# Fitting a nanobody to a bS18 acetyltransferase

A phenylalanine on a strand of the target, with two isoleucines next in line, marks one side of this binding site. From there the surface runs past a glutamine-bearing loop to helices that mix nonpolar side chains with amides. The target is the [ribosomal protein bS18]-alanine N-acetyltransferase of a Marinimicrobia bacterium, and the binder is a nanobody.

Target sequence: MIIDGNKKYLNDIIIIEKKIYPQPWSKNHFENDLKHPAGYNKLFIIDDKCVAYLFGYSIKDEFHLNNLSVCKKYQKQGIATLLLNDVIQYSNNSNLSKILLEVRCDNYAAINLYEKFKFEKYSIRKDYYKKGKDAFLYTKSIK

Starting nanobody: EVQLVESGGGLVQAGGSLRLSCVASGIGSSLNSMAWYRQPPGNERDWVATILGERPFYADSVKGRFTVSRDNAKNTLYLQMNSLEPEDTATYYCWDILENIWGQGTLVTVSS

Predicted starting complex, target first:
């Protein structure tokens, strides 16, 4: 079930974040994003546990997708797709012109998902995550 | 390529029932991660139900009235809709989440 982001599930989010990413967001980062007045943060809940989350915000006519994560147990079941479809629908309904994101160059599963949704790579930031680990910058036009 | 075809829509009186079917065909179709959405006239598509493996999820507006299920032998996803209300009037779509393929929709009209 998709719900709005809230602090009740913050510990679940932190556990997932630390297991997935070599450079996880801090607790303080998540707390600040939950408070962001332009924030759009969604959680996927199974049996009163957060198993996936999406964090982003809108600025002007752009949506910035900052974090889309699914705990390993529930990966490859379409949960990331459900969350991505939700934000695309939100962006259409809010008359945003595009969605922007950054992804590790070696995150092939996420890259495949974004390209299936017609996101296009438009730039590369070399060594963004660490030396030799570039960020690919993707955008999707909303119409 | 996966194709989805919905059927079973029609005109029904309030309080009535309908069962929608979504027949999947083509290579790669598994029905393991599927959803139902609906689009009321002049409105956006709204989420109705999702099934992930054996686990169903429902929108609050349909919980207790609608049931999602599948028959793997027939390669068919079902939406059993009971206690229908005029607000349930919409075109209903099935969605293969992993393949990101939508059906063409089936119209349900609920009259008072």
């Amino acid at each position: 079930m998709i719900i709005d982001g809230n602090k009740k599930y913050l510990n679940d989010i932190i556990i997932i974040e630390k297991k997935i990413y070599p450079q996880p967001w801090s607790k303080n980062h998540f707390e600040n994003d939950l408070k962001h007045p332009a924030g759009y943060n969604k959680l996927f809940i199974i049996d009163d546990k957060c198993v996936a989350y999406l964090f982003g915000y809108s600025i002007k006519d752009e949506f910035h997708l900052n974090n889309l994560s699914v705990c390993k147990k529930y990966q490859k079941q379409g949960i990331a797709t459900l969350l991505l479809n939700d934000v695309i629908q939100y962006s259409n309904n809010s008359n945003l012109s595009k969605i922007l994101l950054e992804v590790r160059c070696d995150n092939y599963a996420a890259i495949n998902l974004y390209e299936k949704f017609k996101f296009e790579k438009y730039s590369i930031r070399k060594d963004y995550y660490k030396k030799g680990k570039d960020a690919f910058l993707y955008t999707k036009s909303i119409k | 390529e996966v194709q989805l075809v919905e059927s079973g829509g029609g005109l029904v009186q309030a309080g009535g029932s309908l069962r929608l079917s979504c027949v999947a065909s083509g290579i790669g179709s598994s029905l393991n991660s599927m959803a139902w959405y609906r689009q009321p006239p002049g409105n956006e598509r709204d989420w109705v139900a999702t099934i992930l493996g054996e686990r169903p999820f429902y929108a609050d507006s349909v919980k207790g009235r609608f049931t999602v299920s599948r028959d793997n032998a027939k390669n068919t996803l079902y939406l059993q809709m009971n206690s229908l209300e005029p607000e349930d009037t919409a075109t209903y779509y099935c969605w293969d989440i992993l393949e990101n393929i939508w059906g063409q929709g089936t119209l349900v009209t609920v009259s008072s």

Residues are numbered sequentially along each chain, without an antibody numbering scheme. All structures and binding effects here were computed, and none has been tested experimentally. Each variant was compared with the baseline, the best design up to that point, and every swap was in the nanobody.

## The CDR2 and CDR3 contacts

Leu52Pro + Leu98Tyr underperformed in silico. In CDR2, Leu52 had rested against the target's Phe44, Ile79 and Leu82. In CDR3, Leu98 had touched the target's Gln77 and made a backbone hydrogen bond to its Lys116. The variant could not be docked reliably, and either swap could have been responsible.

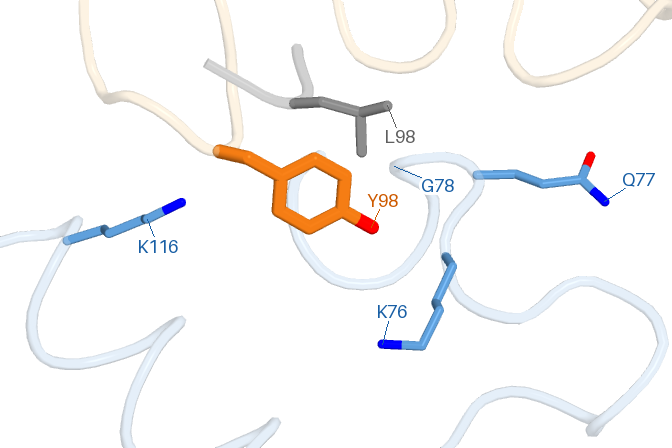
Leu98Tyr near the target's Gln77 and Lys116, with the old side chain in gray, the new one in orange and target residues in blue. Only one of the repeated predictions is pictured each time, with dashes for its possible hydrogen bonds; the description keeps to bonds found in a majority of the models.

Asn100Ile was predicted to improve binding and became the baseline. This CDR3 position kept its contacts with the target's Lys116 and Phe117 and added Thr81, although framework Glu44 lost a hydrogen bond to the target's Asn93. An aromatic ring and a lysine's hydrocarbon stem probably suit isoleucine better than a polar amide.

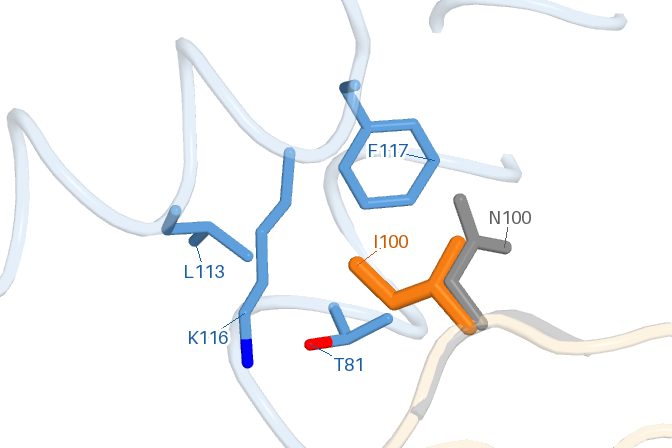
Asn100Ile beside the target's Thr81, Leu113, Lys116 and Phe117.

The calculation disfavored Arg55Asn. The CDR2 arginine had lain against the target's Ile46, while asparagine made no lasting contact. It was probably too short and polar to cover that hydrophobic side chain.

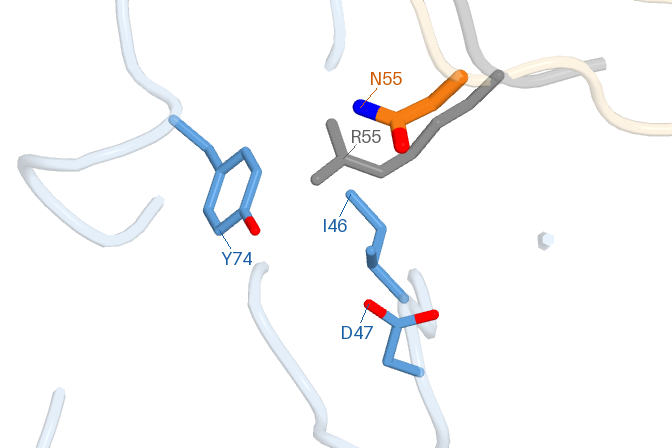
Arg55Asn with the target's Ile46, Asp47 and Tyr74.

Phe57Tyr + Leu98Tyr was predicted to be strongly deleterious. Phe57 in CDR2 had covered the target's Met1 and Phe44, and Leu98 had met its Gln77. With both tyrosines present, no dependable binding mode emerged, and their separate effects could not be read from this pair.

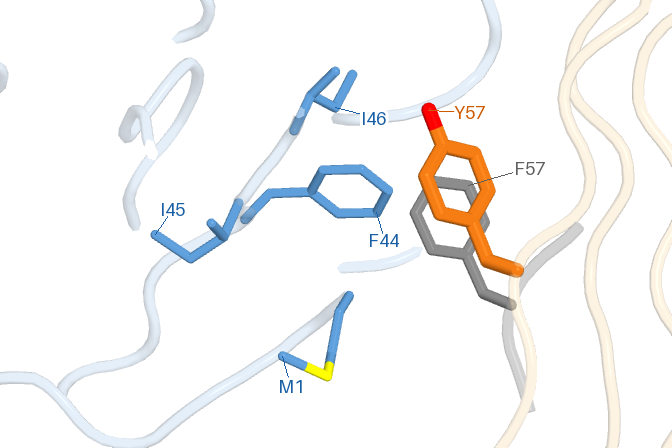
Phe57Tyr near the target's Met1, Phe44, Ile45 and Ile46.

Leu52Arg underperformed badly in silico. Leucine's contacts with the target's Phe44, Ile79 and Leu82 gave way to an uncertain pose. Burying a charge among three nonpolar side chains is costly, which likely explains the result.

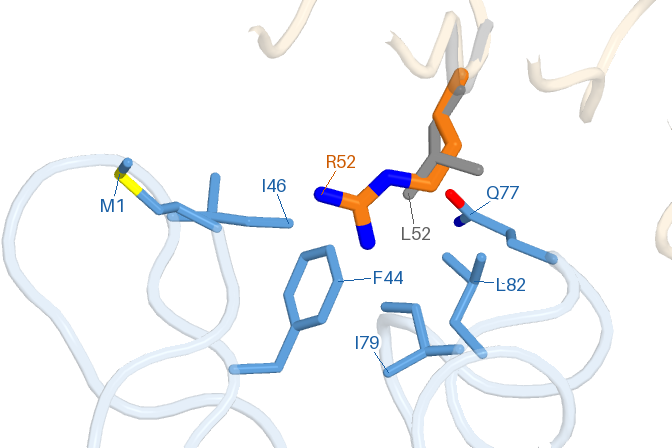
Leu52Arg, laid onto the earlier design's pose, among target residues including Phe44, Ile79 and Leu82.

Tyr58Phe was predicted to be neutral and was not kept. This CDR2 tyrosine had only grazed the target's Met1, and phenylalanine made no regular contact, so the hydroxyl seemed to matter little.

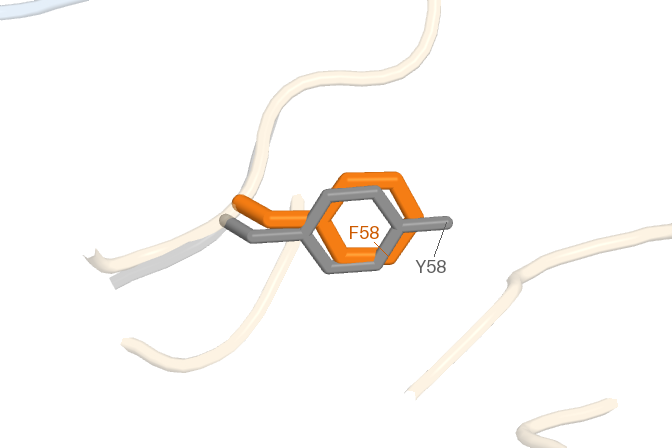
Tyr58Phe, with no target residue close enough to be drawn.

## The Gln77 loop and the neighboring helix

Ser33Asn was predicted to impair binding. The CDR1 serine had hydrogen-bonded to the backbone of the target's Gln77, and with asparagine the model could not place the nanobody with confidence. Both side chains can form hydrogen bonds, but the larger amide may not have fitted so close to the loop.

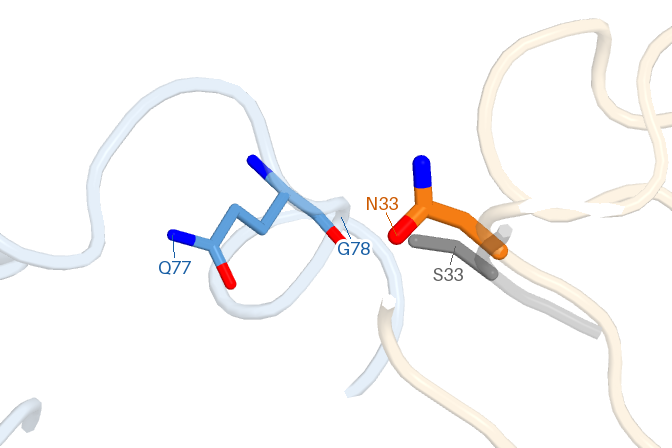
Ser33Asn next to the target's Gln77 and Gly78.

Ile97Leu outperformed the baseline in silico and replaced it. The CDR3 isoleucine had packed against the target's Gly78, Thr81 and Leu82. Leucine kept the last two and added a hydrogen bond from its own backbone to Thr81, while the nanobody's Leu52 lost touch with Leu82. Moving the side-chain branch one carbon outward may have let the backbone settle against the helix.

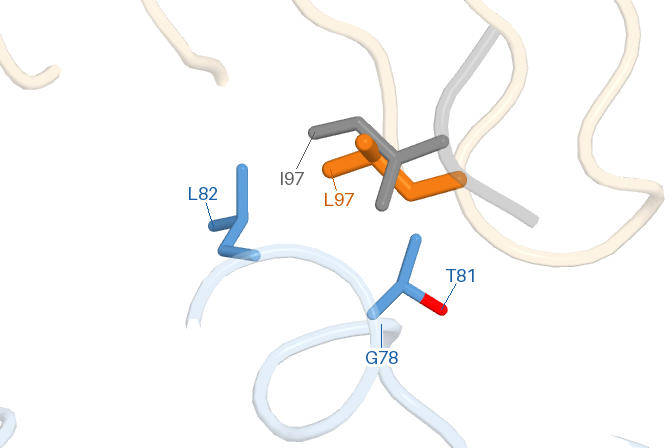
Ile97Leu against the target's Gly78, Thr81 and Leu82.

Leu97Val + Glu99Gln was disfavored by the calculation. Valine restored the isoleucine-like contacts with the target's Gly78, Thr81 and Leu82 but lacked the backbone hydrogen bond. Its CDR3 neighbor at 99 lost a faint contact with the target's Lys116. New contacts elsewhere, from Glu44 to the target's Asn93 and from Leu52 to its Leu82, did not compensate. Branching next to the backbone may be unwelcome at 97, though the lost charge at 99 could also have contributed.

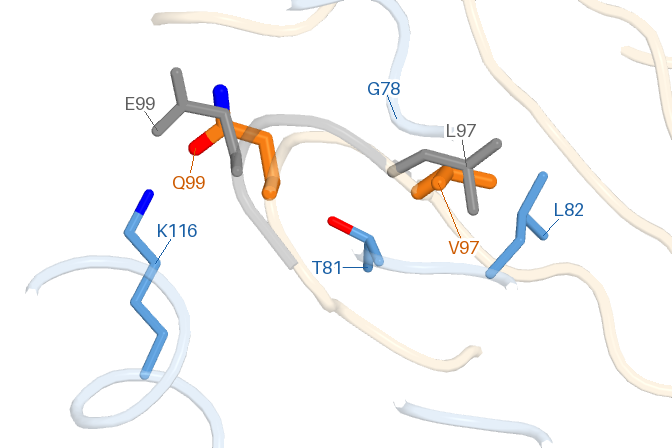
Leu97Val + Glu99Gln with the target's Gly78, Thr81, Leu82 and Lys116.

## The Phe44 patch and the CDR3 edge

Leu52Gly was predicted to impair binding severely. Removing the side chain that met the target's Phe44 and Ile79 left no convincing pose. Together with the arginine result, this suggested that the position needs nonpolar bulk, although glycine may also have loosened CDR2.

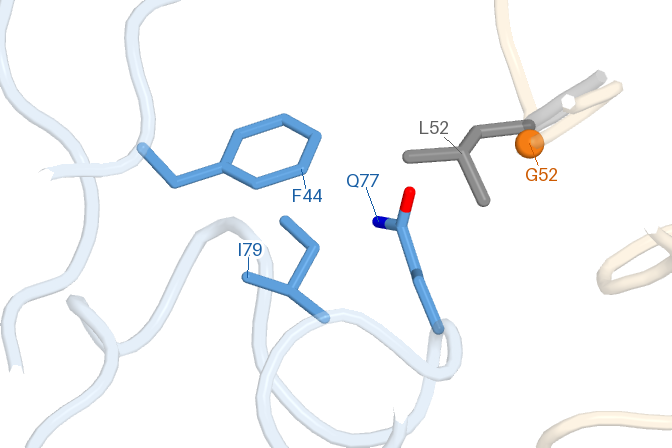
Leu52Gly, laid onto the earlier design's pose, near the target's Phe44, Gln77 and Ile79.

Phe57Tyr, this time alone, underperformed in silico. Phenylalanine had contacted the target's Met1, Phe44 and Ile46, whereas tyrosine only brushed Met1 and Ile46. The nanobody's Arg55 also slipped off Ile46. The added hydroxyl was probably hard to accommodate on this greasy patch.

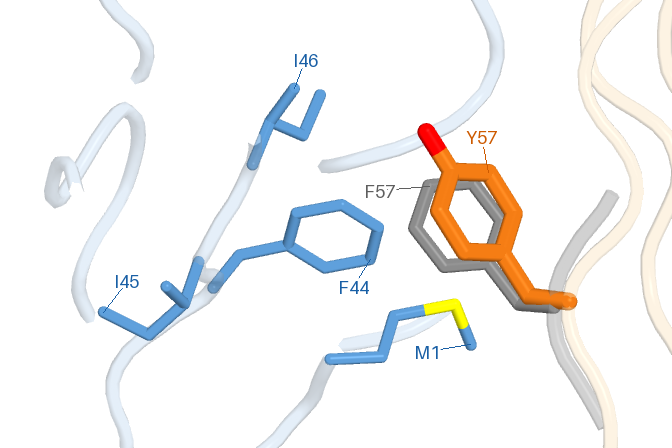
Phe57Tyr facing the target's Met1, Phe44, Ile45 and Ile46.

On its own, Leu98Tyr was strongly disfavored by the calculation. It traded packing against the target's Gln77 for a backbone hydrogen bond to its Lys116, and across the interface Phe57 lost the target's Phe44. The bulky ring may have shifted the whole nanobody, and could have contributed to the poor predictions for both earlier pairs containing it.

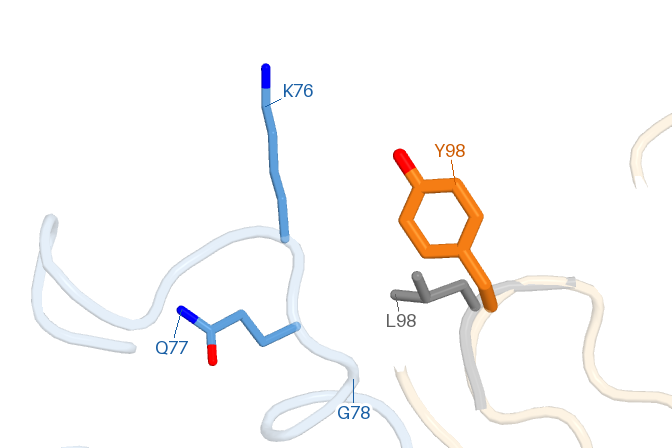
Leu98Tyr alongside the target's Lys76, Gln77 and Gly78.

The predicted effect of Phe57Leu was neutral, so phenylalanine stayed. Leucine held the target's Phe44 but not Met1 or Ile46, and framework Tyr37 gained a contact with the target's Leu82. Since leucine was tolerated and tyrosine was not, nonpolar character appeared to matter more here than an aromatic ring.

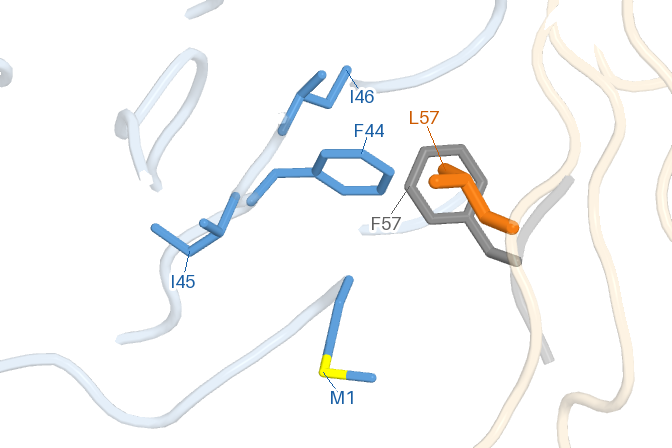
Phe57Leu beside the target's Met1, Phe44, Ile45 and Ile46.

Ile100Asn, a return to the starting residue, was predicted to be highly deleterious. Asparagine still touched the target's Phe117, but exchanged packing on Lys116 for a hydrogen bond to its backbone. Meanwhile Tyr37 lost a hydrogen bond to the target's Asn85, and Phe57 came off its Phe44. Hydrophobic packing at 100 may therefore steady distant parts of the interface too.

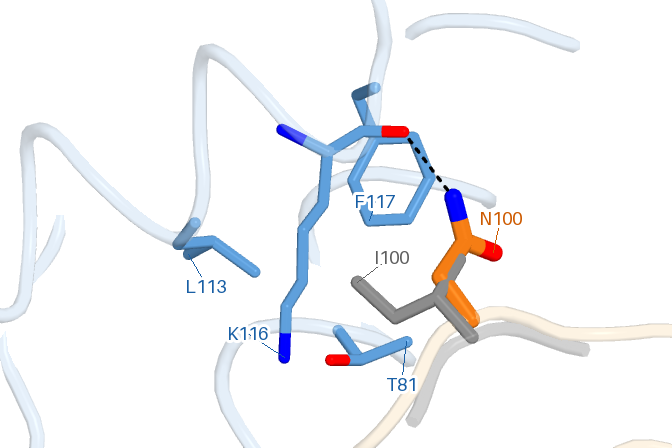
Ile100Asn near the target's Thr81, Leu113, Lys116 and Phe117.

## Around Gln77, Ile46 and Asn85

Gly53Arg + Pro56Thr was predicted to be beneficial, and both CDR2 swaps entered the baseline. Neither original residue had a consistent target contact. Arg53 now reached the target's Gln77, while Thr56 remained unengaged. The extra packing is a plausible explanation, but replacing a glycine and a proline could also have reshaped the loop, and neither swap was tested alone.

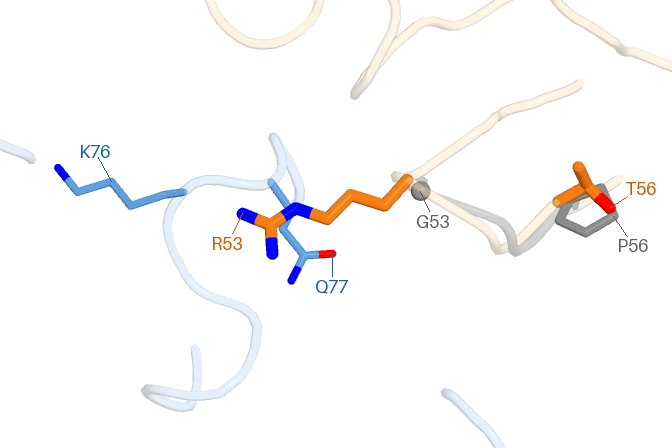
Gly53Arg + Pro56Thr with the target's Lys76 and Gln77.

The calculation favored Arg55Leu + Trp95His, which was carried forward. Leu55 kept the contact with the target's Ile46 but gave up arginine's salt bridge to Asp47. In CDR3, Trp95 had pressed against the target's Thr81, Asn85 and Phe117; the smaller histidine hydrogen-bonded to Asn85 instead, and Tyr37 gained packing on that same residue. Each new side chain plausibly matched its partner, nonpolar for isoleucine and polar for asparagine, but the gain belongs to the pair.

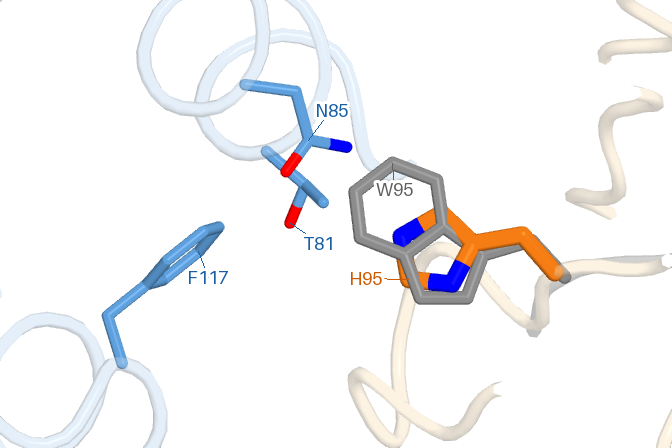
Trp95His beside the target's Thr81, Asn85 and Phe117.

## The CDR1 periphery

Asn32Lys made essentially no difference in silico and was left out. Neither side chain engaged the target steadily. Tyr37 lost its packing on the target's Asn85, at no evident cost.

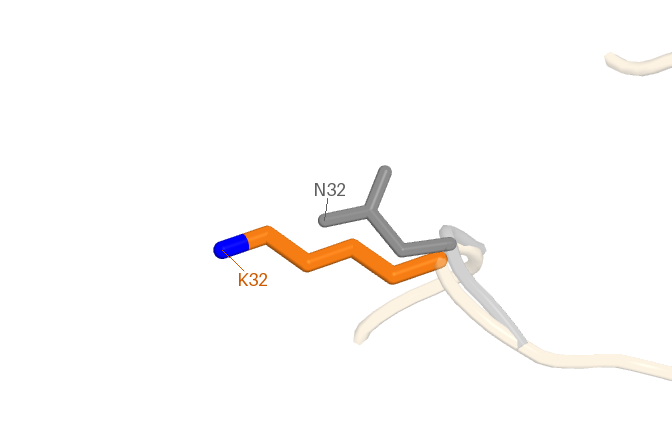
Asn32Lys, with no target residue near enough to be drawn.

Ser30Asn was predicted to be neutral, leaving the baseline unchanged. Neither serine nor asparagine held a target contact, as expected for a position outside the interface.

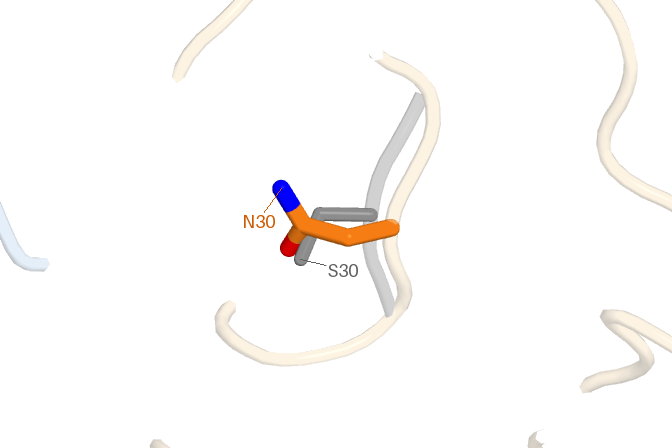
Ser30Asn, with no target residue within drawing range.

## What this target wants

The best design carried Gly53Arg + Arg55Leu + Pro56Thr + Trp95His + Ile97Leu + Asn100Ile. It far outperformed the starting nanobody in silico, and its interface was modeled with confidence.

Final nanobody: EVQLVESGGGLVQAGGSLRLSCVASGIGSSLNSMAWYRQPPGNERDWVATILRELTFYADSVKGRFTVSRDNAKNTLYLQMNSLEPEDTATYYCHDLLEIIWGQGTLVTVSS

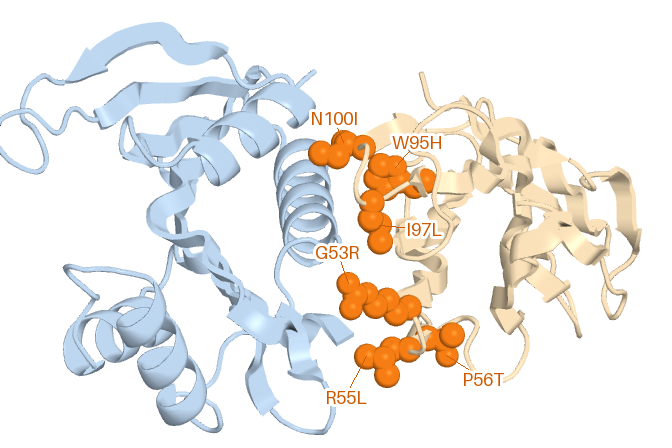
The final complex, with the target in pale blue, the nanobody in pale orange and side chains that differ from the start as orange spheres.

The predictions favor nonpolar nanobody side chains over the target's hydrophobic surfaces: leucine at 52 against Ile79, phenylalanine or leucine at 57 against Phe44, and isoleucine at 100 against Lys116 and Phe117. They also favor leucine at 97, where its backbone can bond to the target's Thr81. Around the target's Gln77, they support keeping a small Ser33 for the hydrogen bond and Leu98 for packing.

Arg53 with Thr56, and Leu55 with His95, were favored only as pairs. In the final model, Leu55 covered the target's Ile46, His95 and framework Tyr37 hydrogen-bonded to its Asn85, and framework Asp46 bonded to its Gln89. Positions 30, 32 and 58 were indifferent to the swaps tried.

The calculations argue against arginine or glycine at 52, tyrosine at 57 or 98, and asparagine at 33, 55 or 100. On this surface, they generally favor keeping the hydrophobic patches covered and placing polar groups where a partner is within easy reach.